Q: The target is a DUF2383 domain-containing protein from Clostridium.

Target sequence: MNYTLSDLIQKLIDIEKDFFNIYVMLEEIFKNNSLAIYAVIKVIKRREKKHIEYYEKLKSSLTDESDESIEFYLYDRISKLLSEFKHNIKLPEIKNTQGLIKYTVEFKRDNIGLLVDVQGRLLEKIDDVNNNIYKILSQVIKDEEKQEKMFEKLLISK

Starting minibinder: MSVEKEFEKVRKKLEADKSTPSKEALFAFEVLMKEVSDDDDEEDAEEAMKELLKIFKEFLKQLKK

Here is the predicted structure of the unmutated complex.
């Protein structure tokens, strides 16, 4: 089997779509019950949609020349990490705004850890710090770190 | 009225209510407006801020009931 950057990007998109769908379901649940929870969900969904758009734009920009093959063992290791992470994405039980924010903080920490691990593995083997996938992963990690810190402050506001 | 002026009006009304739901809403509103304002896509950020204002204005209407 010979996998490319497009195949890896699609797995990242699929994970982001699963997260987006979690918040779509939560949005419907809280649409008419708690406007504060609903507002938080709208902001989270907006950011997840942006990350999907980053990945989709990157994937659509790849030509036959730029869609590099990924070494089989490298891809297999990354794919296993992504599959295990995706399997653990579950609809949470949310009672209030603090519960939603706690879930979101925990998810963003886990996502940061995943993306940093993937990025580190790609850097070791591709040896290209100017690789477009590296730049997009760096942007997503930066966004997730900003959001994690911001939502963490909401938990401390007691 | 500009987005900034509408933001301040909503903030002041949430502050004045002093109820626990209004205090939680005020904190969430301020943090969410900051998160949206940090977006490099200015047009998209403005649309998101208008959406948030609409949601919190509806919250204020429900408090008066």
């Amino acid at each position: 089997m010979n996998y490319t950057l497009s195949d890896l990007i699609q797995k990242l998109i699929d994970i982001e779509k699963d997260f987006f769908n979690i918040y779509v379901m939560l949005e419907e649940i809280f649409k008419n019950n708690s406007l504060a929870i609903y507002a938080v969900i709208k902001v989270i969904k907006r950011r997840e949609k942006k990350h999907i758009e980053y990945y989709e734009k990157l994937k659509s920009s790849l030509t036959d020349e730029s869609d590099e093959s990924i070494e089989f063992y490298l891809y297999d290791r990354i794919s296993k990490l992504l599959s295990e992470f995706k399997h653990n994405i579950k609809l949470p039980e949310i009672k209030n705004t603090q519960g939603l924010i706690k879930y979101t903080v925990e998810f963003k920490r886990d996502n940061i850890g995943l993306l940093v691990d993937v990025q580190g593995r790609l850097l070791e083997k591709i040896d290209d710090v100017n690789n477009n996938i590296y730049k997009i992963l760096s942007q997503v990690i930066k966004d997730e770190e900003k959001q994690e810190k911001m939502f963490e402050k909401l938990l401390i506001s007691k | 009225m500009s987005v900034e002026k509408e933001f301040e009006k909503v903030r002041k009304k949430l502050e004045a209510d002093k109820s626990t739901p209004s205090k939680e809403a005020l904190f969430a509103f301020e943090v969410l407006m900051k998160e949206v304002s940090d977006d490099d896509d200015e047009e998209d950020a403005e649309e998101a801020m208008k959406e948030l204002l609409k949601i919190f204005k509806e919250f204020l209407k429900q408090l008066k009931k």

A: All the structures and changes in binding discussed here are computed, and none is measured.

Q: What does E51R do in the binder's third helix?

A: It is predicted to be harmful. Glu51 only grazes the target's Lys42, and with arginine the complex cannot be placed reliably. Putting one positive charge beside another may be the trouble.

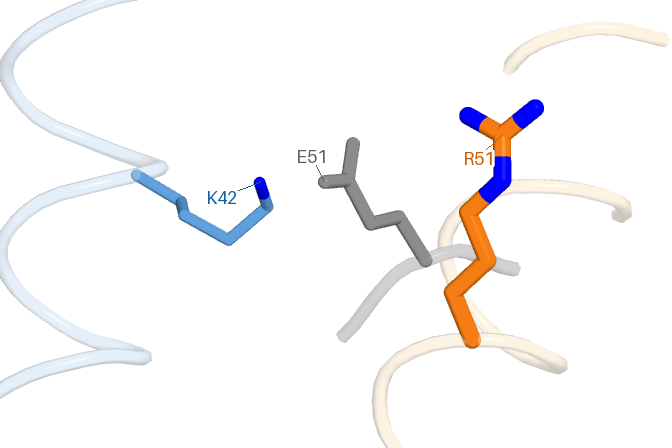
E51R beside the target's Lys42, with the old side chain gray, the new one orange and target residues blue. The close-ups each come from a single predicted structure, whose polar contacts are dashed; the text follows the consensus of the predictions, so the two can differ.

Q: And F27E, in the second helix?

A: Predicted affinity decreases. Phe27 rests against the target's Lys153, Leu154 and Ser157, whereas the glutamate mutant has no dependable binding geometry. A charged group is probably a poor substitute for a ring against leucine.

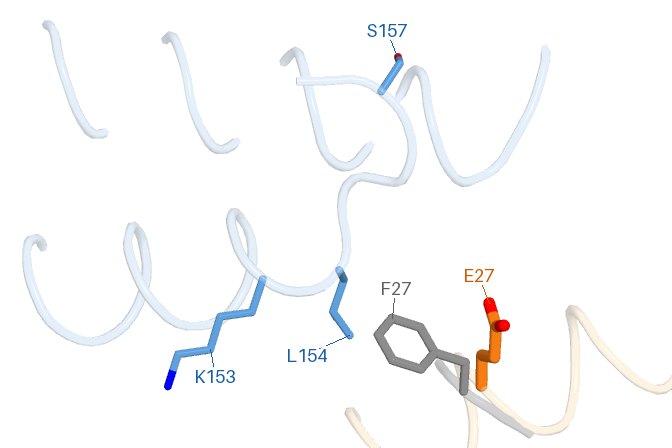
F27E with the target's Lys153, Leu154 and Ser157.

Q: How does A48Q fare in the third helix?

A: The swap is predicted to be harmless, with no real gain. Like alanine, glutamine touches only the target's Arg46. Other contacts shift, including the loss of binder Asp39's salt bridge to that arginine. Ala48 stays.

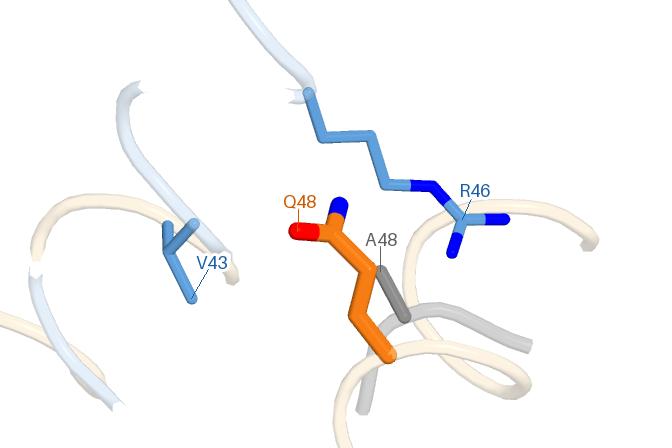
A48Q near the target's Val43 and Arg46.

Q: What about an uncharged residue at 51, with E51I?

A: The predicted effect is negative. Glutamate's light contact with the target's Lys42 gives way to an uncertain model of the complex. Isoleucine adds no positive charge, so losing the acid may be a cost in itself.

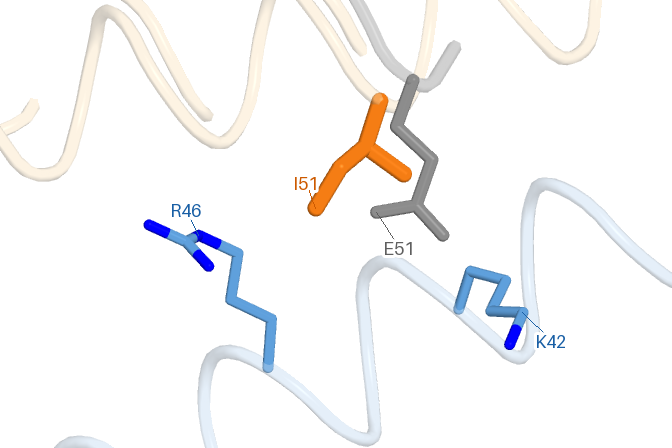
E51I near the target's Lys42 and Arg46.

Q: What happens with E35K, in the second helix?

A: It brings a predicted loss. Glu35 forms a salt bridge with the target's Arg47, hydrogen-bonds to Gln147 and lies against Val43 and Met150. Lysine yields no trustworthy arrangement, plausibly because attraction to the arginine turns into repulsion.

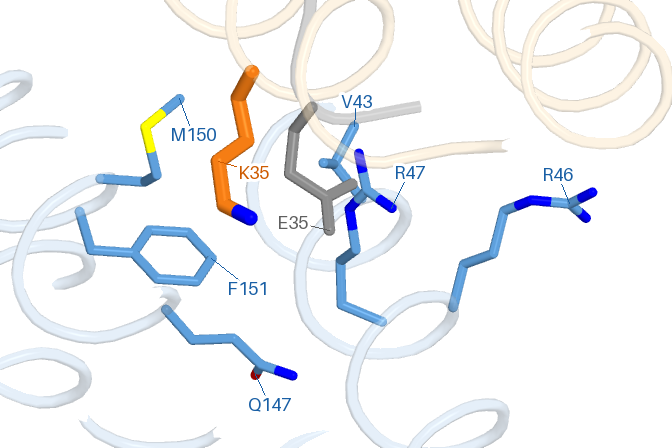
E35K among the target's Val43, Arg46, Arg47, Gln147 and Met150.

Q: And an aromatic ring at 48, with A48F?

A: Predicted affinity increases greatly. Alanine reaches only the target's Arg46, but phenylalanine covers Lys42 and Val43 too. The ring likely suits the valine and the long carbon stems of the basic residues. Elsewhere, binder Glu24 gains hydrogen bonds to the target's Thr97, although a few packing contacts disappear. This becomes the best design so far.

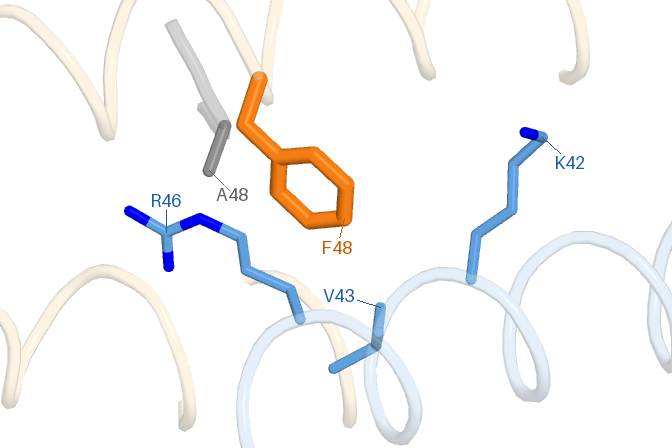
A48F against the target's Lys42, Val43 and Arg46.

Q: With Phe48 in place, what does Q62R do near the end of the third helix?

A: The predicted effect is strongly negative. Gln62 just brushes the target's Leu35, and arginine leans on it more fully. That added contact does not explain the loss, and Gln62 stays.

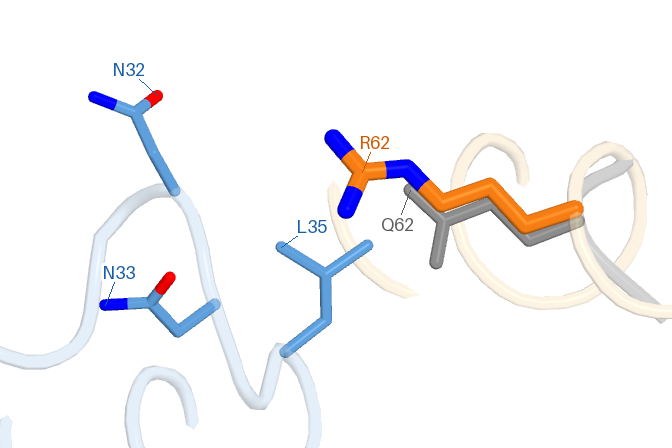
Q62R near the target's Asn32, Asn33 and Leu35.

Q: How does E35Q compare with the best design so far?

A: It is far inferior by the score. In that design, Glu35 forms salt bridges with the target's Arg46 and Arg47. Glutamine hydrogen-bonds to Arg47 and touches Val43, Met150 and Phe151, but makes neither bridge, and nearby binder residues lose packing. The side chains are similar in shape, so the charge is probably what matters.

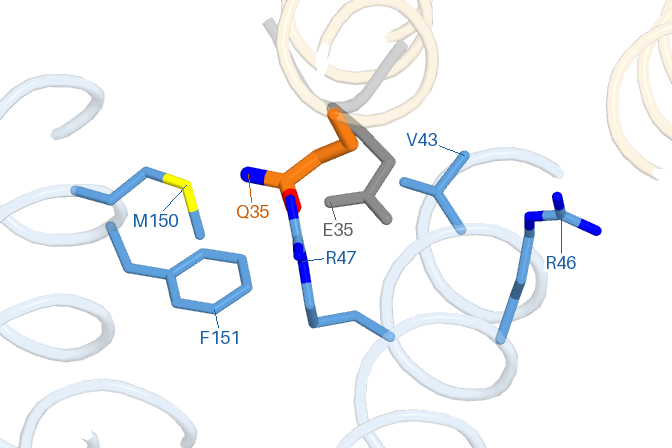
E35Q among the target's Val43, Arg46, Arg47, Met150 and Phe151.

Q: What about a positive charge at 27, with F27K?

A: A large predicted loss follows. Phe27 now nestles among the target's Thr97, Gln98, Ile101 and Leu154, while lysine hardly reaches Leu154. Both charges fare badly here, suggesting that this spot needs nonpolar bulk.

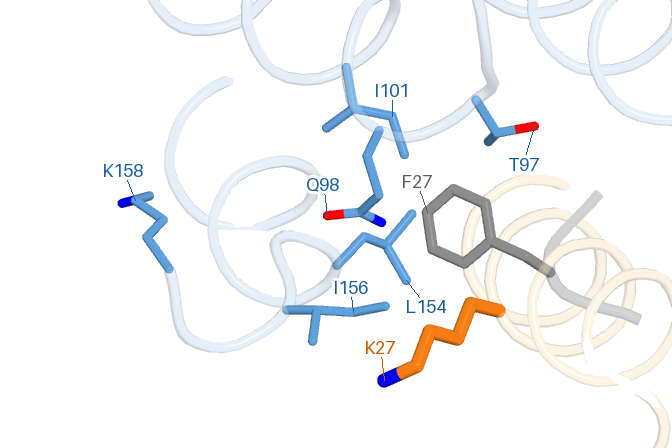
F27K near the target's Thr97, Gln98, Ile101 and Leu154.

Q: And E30R, about a turn along that helix?

A: It is predicted to be helpful. Glu30 touches the target's Leu154 and hydrogen-bonds to Ser157, whereas arginine lies against Lys158 at the end of the target chain. These contacts offer no clear reason for the gain. Arg30 joins Phe48 in the best design so far.

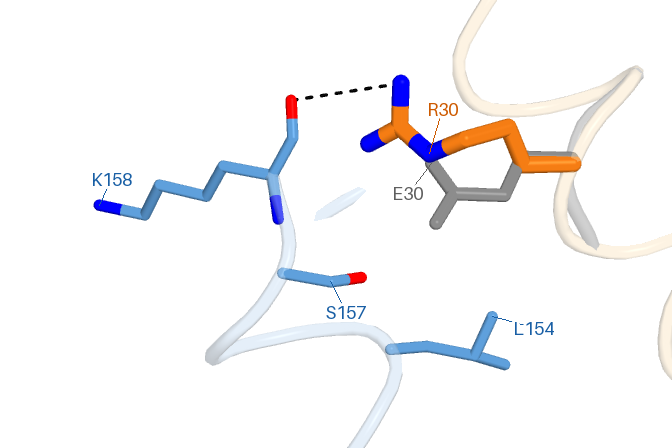
E30R beside the target's Leu154, Ser157 and Lys158.

Q: What does E51R do on this background?

A: Predicted affinity falls. Glu51 here has a salt bridge to the target's Lys42, while arginine finds no lasting partner, and binder Leu52 loses touch with the target's Ala39. Together with the earlier swaps at 51, this points to a preference for an acid.

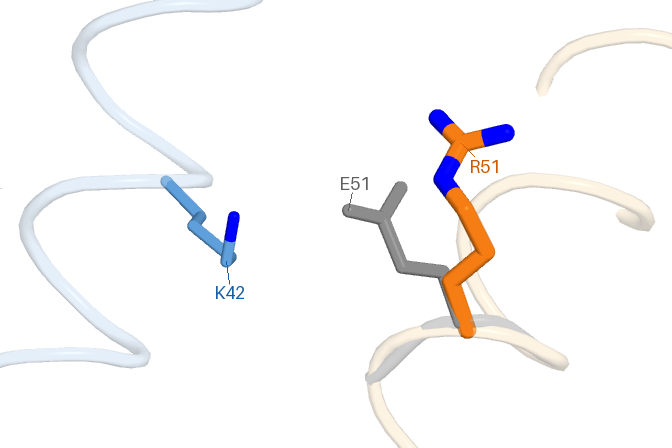
E51R next to the target's Lys42.

Q: What if the ring at 48 becomes an amide, with F48Q?

A: That is predicted to be very harmful. Of the target's Lys42, Val43 and Arg46, glutamine keeps only the arginine. Binder Glu24 also loses its hold on the target's Asn96 and Thr97, though binder Leu32 gains some packing. As glutamine is no better than alanine, the benefit seems to need a broad nonpolar face rather than just length.

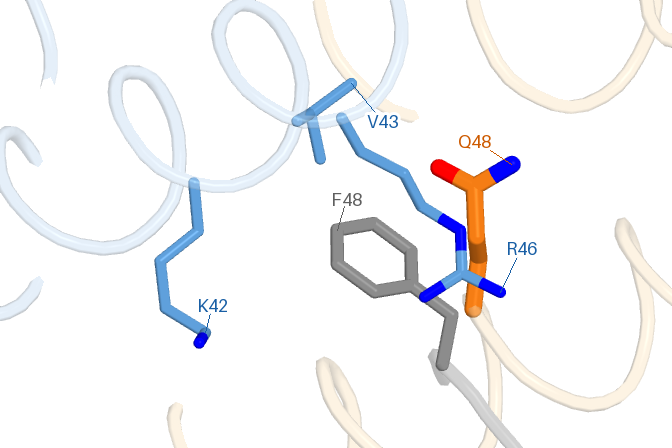
F48Q with the target's Lys42, Val43 and Arg46.

Q: How does A25M fare in the second helix?

A: The mutant is superior by the score. Ala25 scarcely meets the target's Ala36, while methionine settles against both Leu35 and Ala36, probably covering more of this hydrophobic patch. Binder Arg30 also gains a hydrogen bond to the backbone of the target's Leu154, and binder Ile55 replaces Phe56 against the target's Ala39. Met25 is carried into the best design so far.

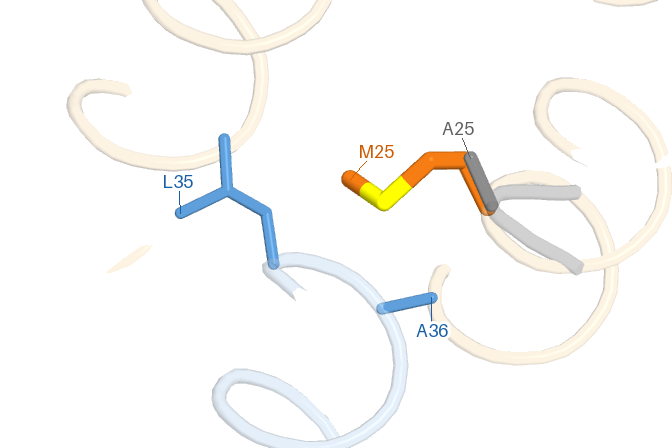
A25M against the target's Leu35 and Ala36.

Q: And D44E, in the third helix?

A: Predicted affinity is essentially unchanged. Both acids form salt bridges with the target's Arg46 and Lys50, whose flexible side chains can presumably accommodate either length. Asp44 stays.

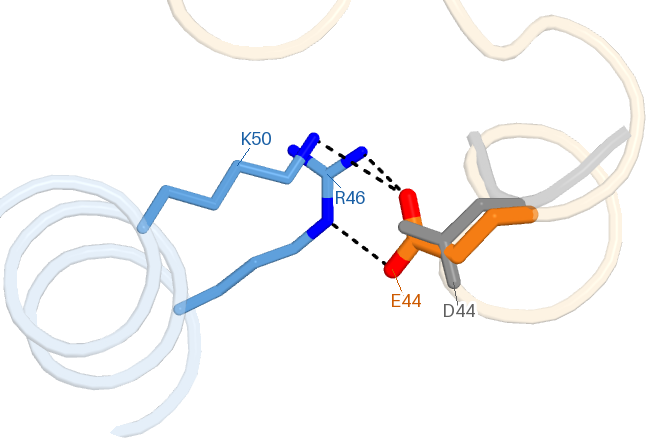
D44E facing the target's Arg46 and Lys50.

Q: What comes of L32E, in the second helix?

A: The predicted loss is large. Leu32 sits against the target's Val43, and glutamate keeps that contact while adding a salt bridge to Arg46. However, binder Arg30 loses its hydrogen bonds to the target backbone, and binder Phe27 parts from the target's Gln98. Holding a charge against the valine may cost more than the bridge repays.

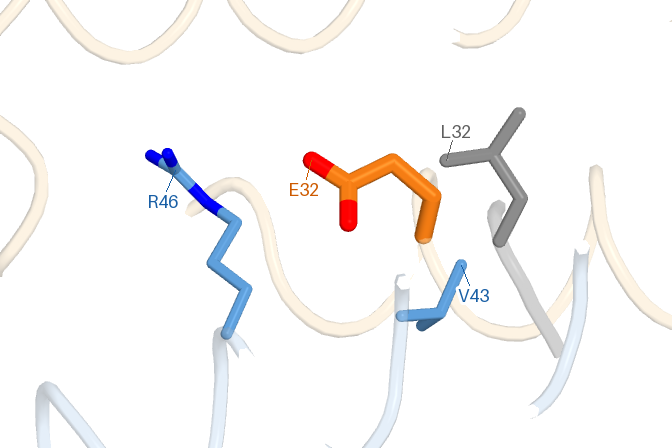
L32E beside the target's Val43 and Arg46.

Q: What about a shorter acid at 35, with E35D?

A: The predicted effect is neutral. Aspartate preserves the contact with the target's Val43 and the salt bridges to Arg46 and Arg47, and adds a backbone hydrogen bond with Arg47. Set beside lysine and glutamine, it suggests that negative charge counts for more than length. Glu35 is retained.

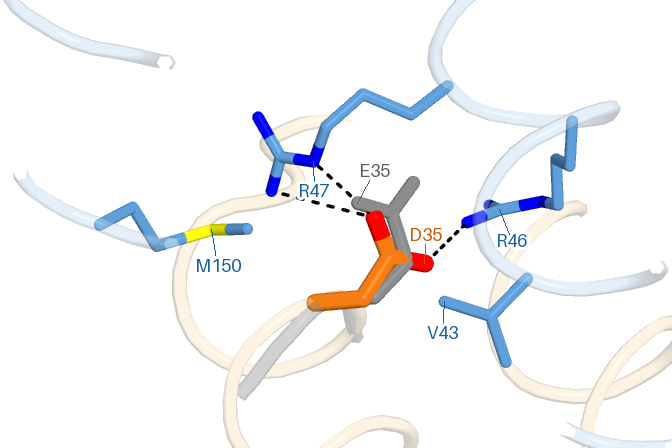
E35D among the target's Val43, Arg46, Arg47 and Met150.

Q: And Q62N?

A: It is predicted to be harmless, but no improvement. Asparagine, like glutamine, only skims the target's Leu35, so little changes at this edge of the interface. Gln62 remains.

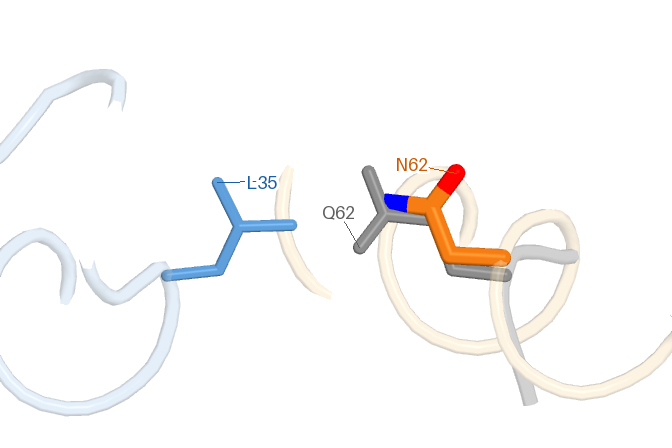
Q62N near the target's Leu35.

Q: Which design is best overall?

A: It is A25M+E30R+A48F, far superior to the start by the score, with a confidently predicted interface.

Final sequence: MSVEKEFEKVRKKLEADKSTPSKEMLFAFRVLMKEVSDDDDEEDAEEFMKELLKIFKEFLKQLKK

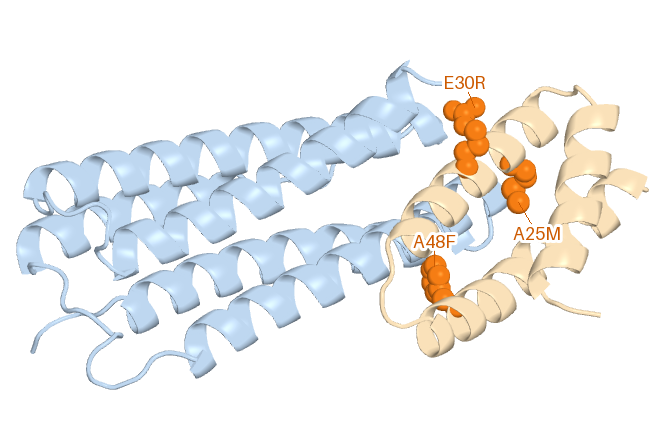
The whole final complex, with the target pale blue, the binder pale orange and side chains that differ from the start as orange spheres.

Q: What does this target want from a binder?

A: The predictions favor nonpolar side chains on its hydrophobic patches. Binder Phe48, the largest predicted gain, spans the target's Lys42, Val43 and Arg46, with binder Leu32 also on Val43. Binder Phe27 meets the target's Ile101 and Leu154, and binder Met25 covers the target's Leu35 and Ala36.

They also favor acids facing the target's basic residues: binder position 35 toward Arg46 and Arg47, 44 toward Arg46 and Lys50, and 51 toward Lys42. Either aspartate or glutamate serves at 35 and 44. Arginine is preferred over glutamate at binder position 30, where it reaches the target's C-terminal backbone in the final model.

The predictions argue against a charge at binder position 27, glutamate at 32, alanine or glutamine at 48, removing the acid at 35 or 51, and arginine at 62. An extra contact, even a salt bridge, does not guarantee a predicted gain.